Mutating a nanobody against a plasmid stabilization system protein

The target was a plasmid stabilization system protein from the Bacteroidota/Chlorobiota group.

Target sequence: MNFSIVWSEFAESQLDEIYDYYCGEVGKEFAAKFVKGIINEPNKLLTTPFIGQEEELLKGRKIQYRYLVYKNYKLIYSVDLDNGLIRIADVFDTRQNPPKIRRNK

Starting nanobody, numbered sequentially along the chain: DVQLVESGGGLVQAGGSLRLSCAASGFIIIIYDMYWGRQAPGKGREWVSGISGLDGPTYYADSVKGRFTISRDNAKNTLYLQMNNLKPEDTALYYCARSRIKFPELVYWGQGTQVTVSS

A model of the two together, with the target as the first chain:
Amino acid sequence: MNFSIVWSEFAESQLDEIYDYYCGEVGKEFAAKFVKGIINEPNKLLTTPFIGQEEELLKGRKIQYRYLVYKNYKLIYSVDLDNGLIRIADVFDTRQNPPKIRRNK
Amino acid sequence: DVQLVESGGGLVQAGGSLRLSCAASGFIIIIYDMYWGRQAPGKGREWVSGISGLDGPTYYADSVKGRFTISRDNAKNTLYLQMNNLKPEDTALYYCARSRIKFPELVYWGQGTQVTVSS
């Protein structure tokens, strides 16, 4: 089964915010490299889609969510077996209050 | 709100030049793959050029290679298409588009700008 990675509009907006944040804190070159790292982290899921840990704070939803960790961020995702898609739902800063992870549906 | 607004089209004689602009709002243009496409009267849509996000490469259809140059100005959040040595067959509605990250689906489209090249 060949999977494709799809980023939600919300997850894309989080990348925009992360880029702006690191542009202000460090610089454009660092921000670009950091966001590129986030974008590429899910590539390991193309062959092992269930390797991420189940996200406990999102249990009980219709969709089972898992996560990968990149630096201080969780990449929240789900596996859509019927369509062969790995859906990136959120990029969550683990330094924030953990219940805020429920902001994304 | 994601929006793409094209401008810079017009009427030009064969051999002339035009520079198209696509002003982007609602997202940071450097992050995403961006494209120019065109649709000539009575024909299907064809891609023209693309530029990959985060310092990625540029791409050109064979029909425009060497004549067209895609670029972007990150400070203005604007995509450009420099069109040189225009030919009558370049006459088309030109539009810009953005894909989702890692997925080739073109999900955001501009309304287009008309380019007409006379002999």
């Amino acid at each position: 089964m060949n999977f494709s990675i799809v980023w939600s509009e919300f997850a894309e907006s989080q990348l925009d915010e992360i880029y702006d944040y690191y542009c202000g804190e460090v610089g454009k070159e660092f921000a670009a490299k950091f966001v590129k790292g986030i974008i590429n982290e899910p590539n390991k899921l193309l062959t092992t889609p269930f390797i991420g840990q189940e996200e406990e704070l999102l249990k009980g939803r219709k969709i089972q969510y898992r996560y990968l960790v990149y630096k201080n961020y969780k990449l929240i995702y789900s596996v859509d077996l019927d369509n062969g898609l790995i859906r990136i739902a959120d990029v969550f800063d683990t330094r924030q209050n953990p219940p805020k992870i429920r902001r994304n549906k | 709100d994601v929006q793409l607004v094209e401008s810079g089209g017009g009427l030009v004689q064969a051999g002339g030049s035009l520079r198209l602009s696509c002003a982007a709002s609602g997202f940071i243009i450097i992050i995403y793959d961006m494209y120019w496409g065109r649709q000539a009267p009575g024909k299907g849509r064809e891609w023209v050029s693309g530029i990959s996000g985060l310092d990625g490469p540029t791409y050109y259809a064979d029909s425009v290679k060497g004549r067209f140059t895609i670029s972007r100005d990150n400070a203005k959040n604007t995509l450009y298409l420099q069109m040189n040595n225009l030919k009558p067959e370049d006459t088309a509605l030109y539009y810009c588009a953005r894909s989702r990250i890692k997925f080739p689906e073109l999900v955001y489209w501009g309304q287009g700008t008309q380019v007409t090249v006379s002999s």

Every structure and change in binding described here was computed, not measured.

Step 1 introduced Ser99Ala/Lys102Gly/Phe103Ser into the binder's CDR3 loop. Predicted binding was stronger, and this design became the baseline for further mutations. Lys102 had touched target Ile39 and hydrogen-bonded to Asn40, while Phe103 had rested on target Val6. Gly102 only grazed target Ile5, and positions 99 and 103 made no lasting contact. Binder Arg100 lost its salt bridge to target Glu12, but binder Leu54 and Ile101 gained contact with target Val35 and Leu15, respectively. That hydrophobic packing may have outweighed the losses.

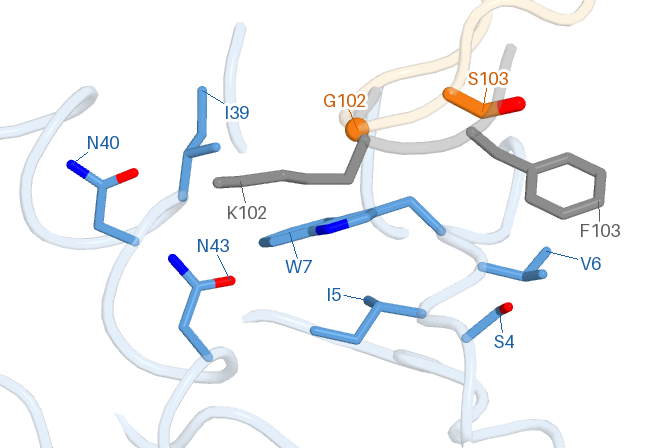
Lys102Gly/Phe103Ser near target Ile5, Val6, Ile39 and Asn40, with old side chains gray, new ones orange and target residues blue. The close-ups each come from a single predicted structure, whose polar contacts are dashed; some don't hold up in repeat predictions, and the text doesn't count them.

Step 2 tried Ile28Val/Leu54Ile/Tyr108Arg, which weakened predicted binding and was not kept. Val28 in CDR1 and Ile54 in CDR2 touched the same target residues as their predecessors, and Arg108 turned a hydrogen bond with target Glu9 into a salt bridge. Binder Ile101 lost target Leu15, but other contacts were gained, so the cause remained unclear.

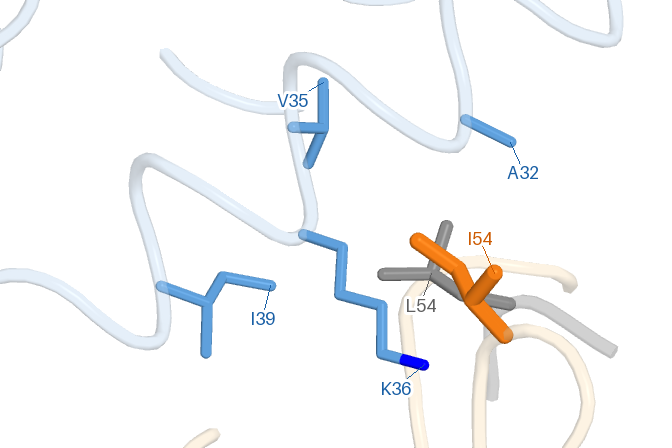
Leu54Ile beside target Ala32, Val35, Lys36 and Ile39.

Step 3 made Ile31Val/Ser103Gln/Leu106Pro/Val107Ala. Predicted binding grew stronger, and all four mutations entered the baseline. The shorter Val31 kept target Tyr19 but let go of Asp16, and Gln103 gained a hydrogen bond to the backbone of target Ile5. Positions 106 and 107 had no persistent contact before or after. Binder Ile28, Leu54 and Arg100 also settled against target Asp20, Tyr19 and Glu12, respectively, suggesting a closer fit across all three loops.

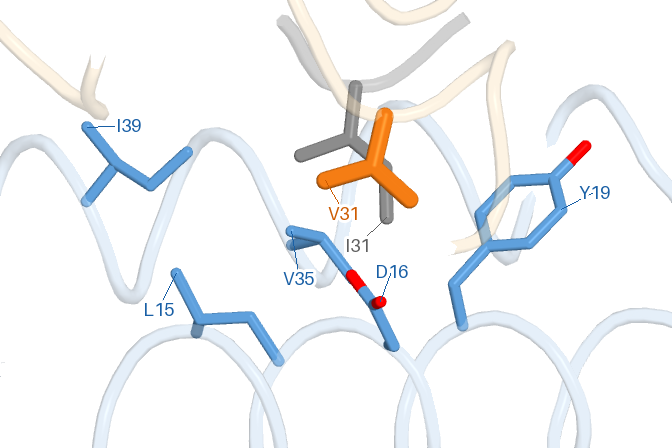
Ile31Val with target Leu15, Asp16 and Tyr19.

Step 4 combined Ile28Tyr/Val31Glu/Ile101Arg. Predicted binding was far weaker, so the baseline stayed, and the variant could not be placed reliably on the target. Binder Ile101 had nestled among target Trp7, Glu12, Leu15 and Ile39, a mostly hydrophobic patch, while Val31 had leaned on target Tyr19. Burying a charge at either site would probably be costly, since charged groups must shed tightly held water.

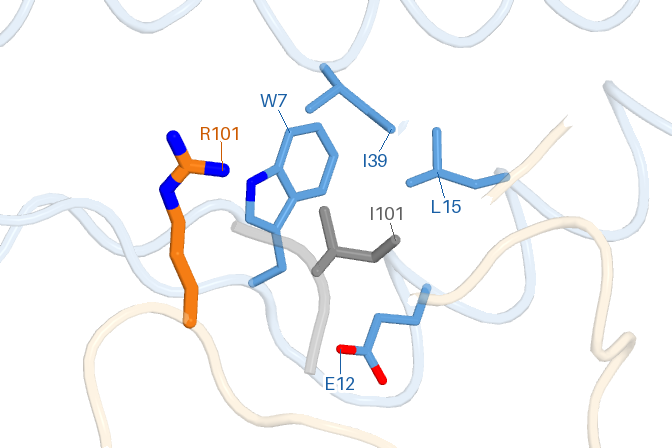
Ile101Arg overlaid on the baseline pose, among target Trp7, Glu12, Leu15 and Ile39.

With Val31Leu/Tyr32Ile/Ile101His in step 5, predicted binding was much weaker, and the set was dropped without a dependable structure. Binder Tyr32 had lain against target Glu12 and Asp16, hydrogen-bonding to the backbone of the former and to the latter. An isoleucine side chain cannot make such bonds, and histidine may have been too polar for the patch Ile101 had filled.

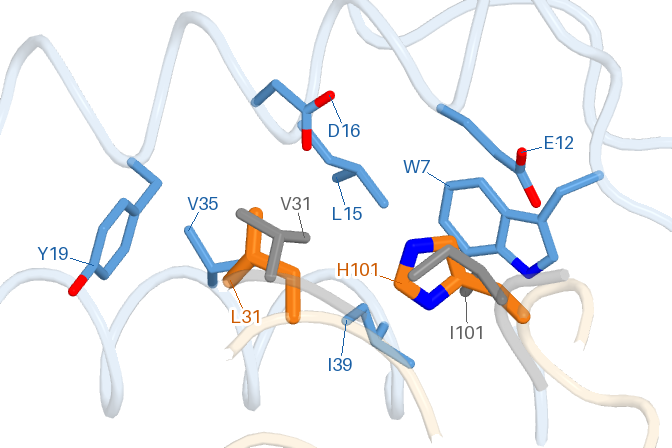
Ile101His and Val31Leu with target Trp7, Leu15, Tyr19 and Ile39.

Step 6 tested Tyr32Asn/Leu54Glu/Arg100Phe, giving far weaker predicted binding and no trustworthy pose. The baseline was retained. In it, binder Leu54 lay against target Tyr19, Ala32, Val35 and Lys36, while Arg100 formed a salt bridge with target Glu12 and a hydrogen bond to the backbone of Trp7. Besides shortening residue 32, the mutations put a charge on a largely nonpolar surface and removed one beside an acid, both plausible mismatches.

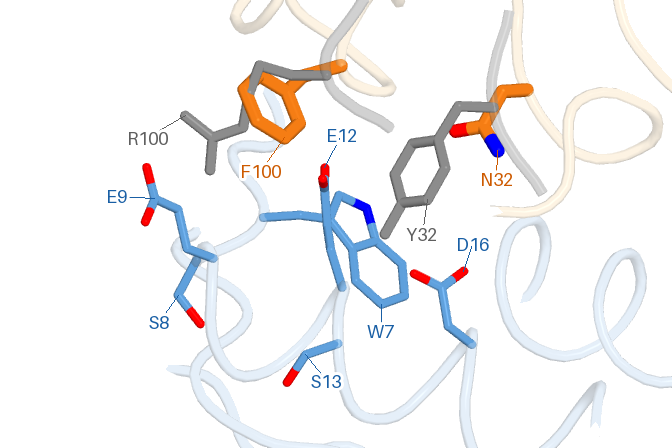
Arg100Phe and Tyr32Asn near target Trp7, Glu9, Glu12 and Asp16.

Ile30Leu/Tyr32Thr/Asp55Phe followed in step 7. Binding was predicted to be much weaker, and the variant, whose placement was uncertain, was discarded. Binder Ile30 had rested on target Tyr19, and Asp55 had only brushed target Ala32 and Lys36. Losing binder Tyr32 was a reasonable suspect, because threonine has a hydroxyl but lacks the ring and its reach.

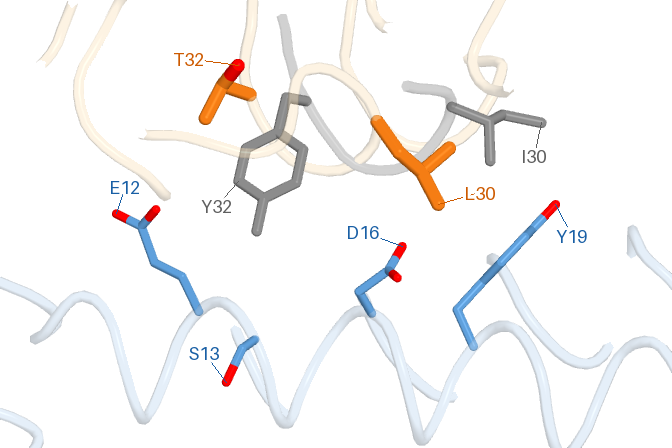
Tyr32Thr and Ile30Leu with target Glu12, Asp16 and Tyr19.

Step 8 brought Val31Ser/Tyr32Lys/Gln103Tyr. Predicted binding was far weaker, and the baseline held. Lys32 formed a salt bridge with target Asp16 but lacked tyrosine's bond to the Glu12 backbone. Ser31 gave up target Tyr19 for glancing contacts, and Tyr103 exchanged the bond to target Ile5 for packing on Val6. The packing that binder Ile28, Leu54 and Arg100 had gained in step 3 disappeared. A new charge pair apparently could not compensate for a looser fit.

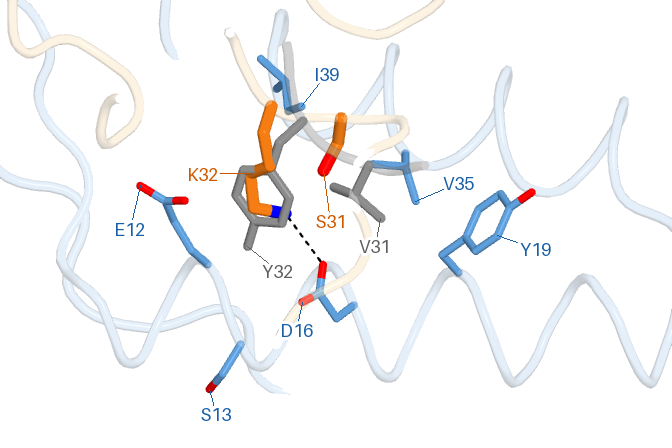
Tyr32Lys and Val31Ser near target Glu12, Asp16, Tyr19 and Val35.

In step 9, Ile28Arg/Asp55Tyr/Arg100Tyr/Ile101Trp made predicted binding much weaker and was set aside. No convincing complex emerged, leaving only the old contacts as a guide. Tyr100 could not reproduce arginine's salt bridge to target Glu12, and Trp101 was perhaps too bulky for the space among target Trp7, Leu15 and Ile39.

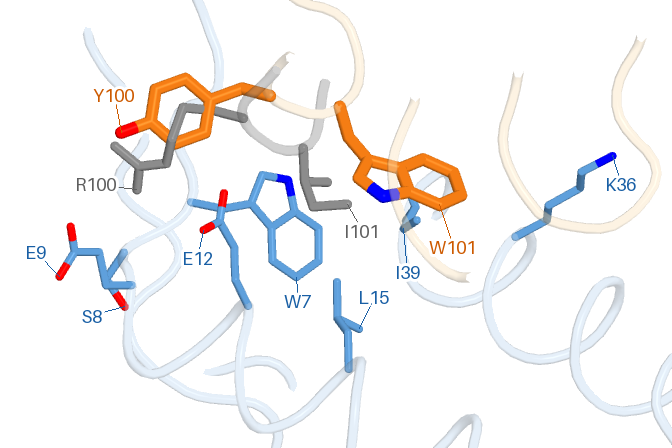
Ile101Trp and Arg100Tyr overlaid on the baseline pose, near target Trp7, Glu12, Leu15 and Ile39.

Step 10 tried Tyr32His/Leu54Tyr/Asp55Tyr. Predicted binding weakened sharply, and nothing was carried forward. His32 kept a hydrogen bond to target Asp16 but lost Glu12. Both new tyrosines rested only on target Ala32, whereas binder Leu54 had also reached target Tyr19, Val35 and Lys36. The larger rings thus seemed to fit this surface less well than leucine had.

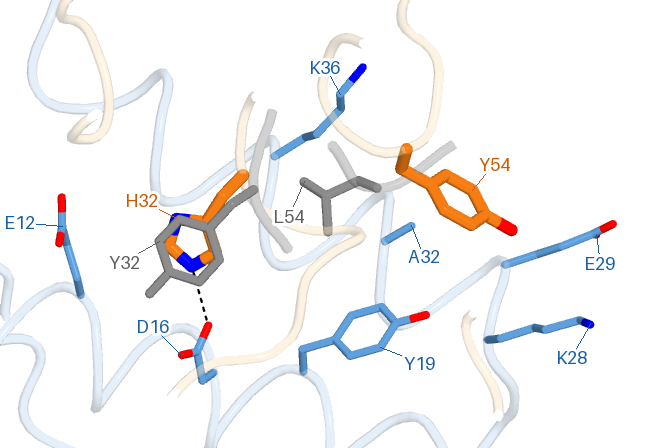
Leu54Tyr and Tyr32His with target Glu12, Asp16, Tyr19, Ala32 and Lys36.

Step 11 made Ile30Val/Arg98Phe/Ile101Thr, for which predicted binding was far weaker. The variant had no reliable pose and was not kept. Phe98 removed the charge behind binder Arg98's salt bridge with target Glu12. Threonine branches like isoleucine but is shorter and polar, so Thr101 probably suited the target's hydrophobic patch poorly.

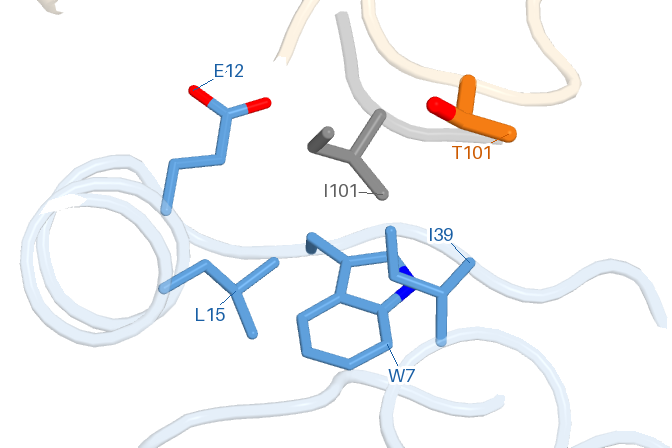
Ile101Thr overlaid on the baseline pose, among target Trp7, Glu12, Leu15 and Ile39.

Leu54Glu/Arg98Asn/Gln103Ser came in step 12. Predicted binding was much weaker, with the bound arrangement unresolved, and the baseline stood. Serine at 103 had been tolerated in step 1, so suspicion fell mainly on the other mutations. These put a charge where Leu54 had met target Tyr19 and Val35, and took away a positive partner of target Glu12.

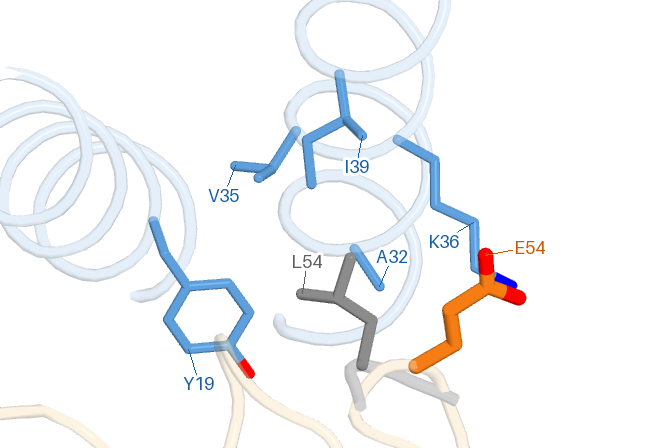
Leu54Glu overlaid on the baseline pose, beside target Tyr19, Ala32, Val35 and Lys36.

Step 13 tested Leu54Gly/Arg98His/Ile101Tyr. This gave far weaker predicted binding and no credible placement, so it was dropped. Glycine left no side chain to cover target Ala32 and Val35, and histidine, short and mostly neutral, was an unlikely substitute for arginine at target Glu12. Tyr101 may also have crowded the patch that isoleucine had occupied.

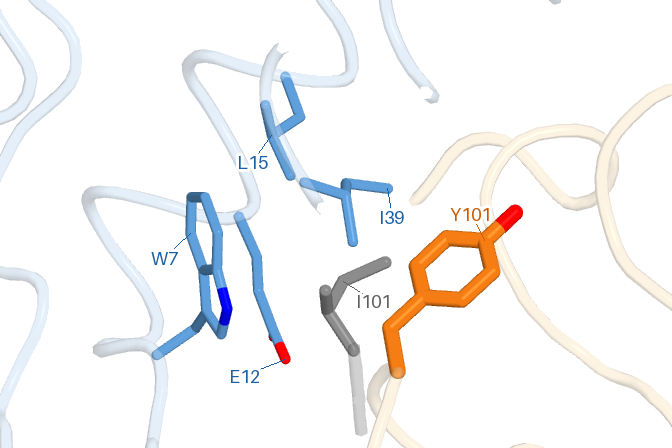
Ile101Tyr overlaid on the baseline pose, with target Trp7, Glu12, Leu15 and Ile39.

Step 14 introduced Ile30Leu/Tyr32Phe/Asp55Gln. Predicted binding was much weaker, the pose was uncertain, and the baseline remained. Phenylalanine is tyrosine without the hydroxyl, which suggested that binder Tyr32's hydrogen bonds to target Glu12 and Asp16 mattered. However, as in step 7, Leu30 and the loss of Asp55 could have shared the blame.

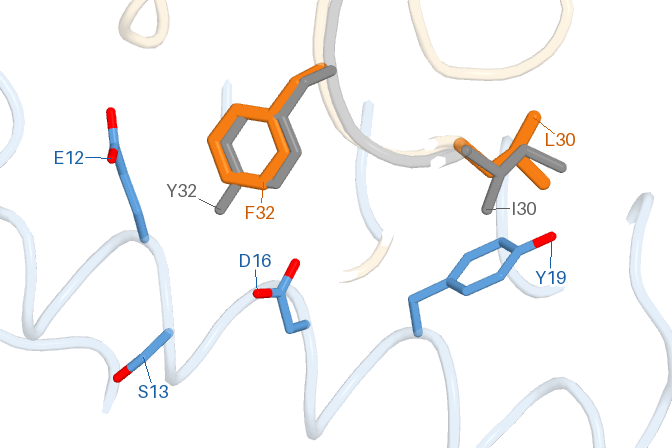
Tyr32Phe and Ile30Leu near target Glu12, Asp16 and Tyr19.

With Val31Ile/Gln103Tyr/Pro106Leu in step 15, predicted binding was about the same, and the baseline was kept. Ile31 reached target Leu15 and Asp16 as well as Tyr19, Tyr103 traded the bond to target Ile5 for contact with Val6, and position 106 remained unengaged. Binder Ile101 gained a backbone hydrogen bond with target Trp7 but lost Leu15 and Ile39, and binder Leu54 lost target Tyr19. Gains and losses appeared to cancel.

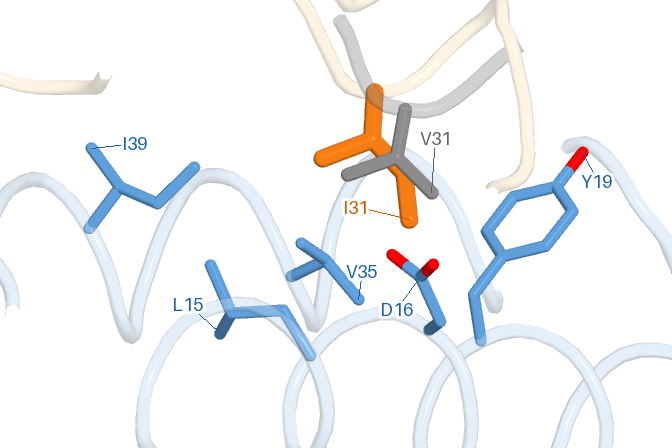
Val31Ile beside target Leu15, Asp16 and Tyr19.

Step 16 combined Ile28Arg/Leu54Val/Asp55Phe/Arg100Thr. Binding was predicted to be far weaker, and the set was rejected with no dependable model of the complex. Valine may have been too short to span target Tyr19, Ala32, Val35 and Lys36 as Leu54 had, and Thr100 offered no charge to target Glu12.

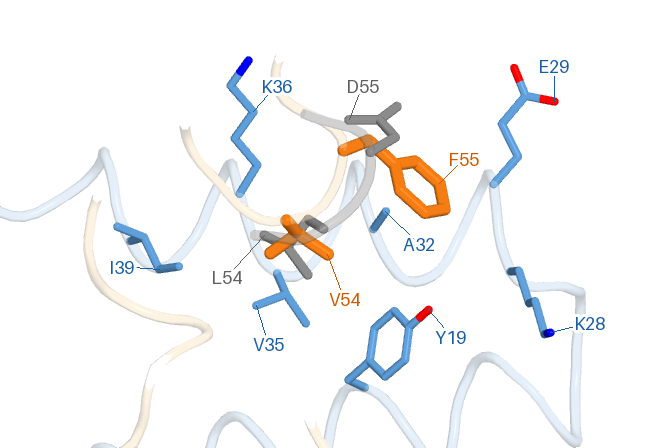
Leu54Val/Asp55Phe with target Tyr19, Ala32, Val35 and Lys36.

Step 17 changed CDR1 with Ile28Thr/Ile29Leu/Ile30Val. Predicted binding was stronger, making this the new baseline. Thr28 preserved the packing and backbone hydrogen bond with target Asp16, and it hydrogen-bonded to target Asp20, which isoleucine had merely leaned on. Val30 still met target Tyr19, and position 29 had no regular contact in either form. Offering a hydroxyl to a carboxylate plausibly helped, although Thr28 was not tested alone.

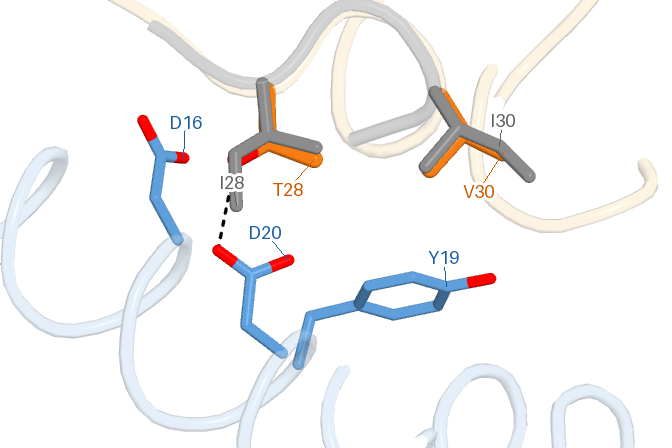
Ile28Thr/Ile30Val near target Asp16, Tyr19 and Asp20.

Step 18 tried Thr28Lys/Pro57Ile/Pro104Lys, which left predicted binding essentially unchanged and was not adopted. Lys28 kept the contacts with target Asp16 and replaced the hydrogen bond to Asp20 with a salt bridge. Binder Asp55 also paired with target Lys36, while positions 57 and 104 stayed out of sustained contact. The added charge pairs may have earned little because water competes for such groups.

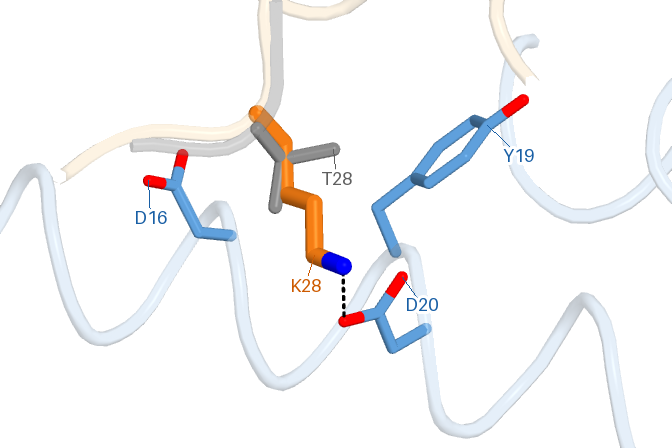
Thr28Lys beside target Asp16, Tyr19 and Asp20.

Step 19 made Tyr32His/Asp55Glu/Arg98Tyr/Tyr108Gly. Predicted binding was far weaker, and the baseline stayed. His32 only skimmed target Glu12, without tyrosine's hydrogen bonds, and Glu55 made merely faint contacts. Tyr98 lost the salt bridge to target Glu12, Gly108 lost the hydrogen bond to target Glu9, and binder Ile101 slipped off target Leu15. Dismantling so much of the polar network probably explained the result.

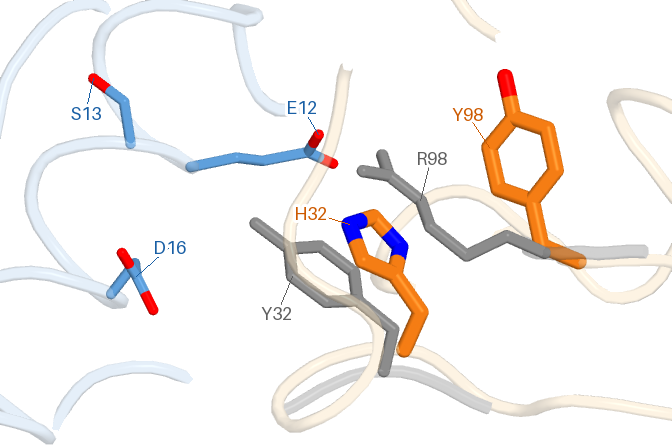
Tyr32His/Arg98Tyr with target Glu12, Ser13 and Asp16.

The best design was the step 17 baseline, which accumulated the mutations of steps 1, 3 and 17. Its predicted binding was far stronger than the starting nanobody's, and its interface was modelled with confidence.

Final sequence: DVQLVESGGGLVQAGGSLRLSCAASGFTLVVYDMYWGRQAPGKGREWVSGISGLDGPTYYADSVKGRFTISRDNAKNTLYLQMNNLKPEDTALYYCARARIGQPEPAYWGQGTQVTVSS

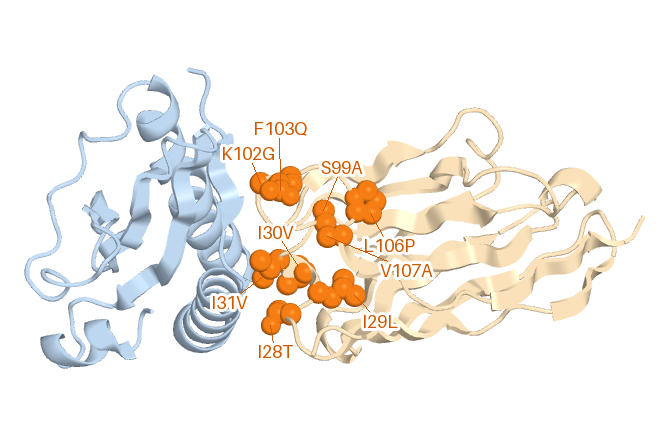
The whole final complex, with the target pale blue, the binder pale orange and side chains that differ from the start as orange spheres.

The predictions favored a binder that paired well-fitted aliphatic side chains with polar partners for the target's acidic helix. Binder Ile101 filled the patch at target Trp7, Leu15 and Ile39, and binder Leu54 covered target Tyr19, Ala32, Val35 and Lys36. Valine or isoleucine at binder positions 30 and 31 suited target Tyr19. On the polar side, binder Tyr32 supplied a ring and hydrogen bonds to target Glu12 and Asp16, Arg98 and Arg100 supplied positive charge to target Glu12, and Tyr108 bonded to target Glu9. Threonine or lysine at binder position 28 could partner target Asp20, while position 103 accepted varied side chains.

The predictions disfavored sets that put charged, polar or aromatic residues at binder positions 54 or 101, shortened or reshaped Leu54, removed either arginine, or replaced Tyr32, even with phenylalanine. Sets that replaced Asp55 also fared badly, though each altered one of those main contacts too. Because mutations always came in groups, these preferences remained inferences. Their common thread was that an extra salt bridge did not reliably strengthen predicted binding, whereas every improvement left binder Tyr32, Leu54, Arg98, Arg100 and Ile101 in place.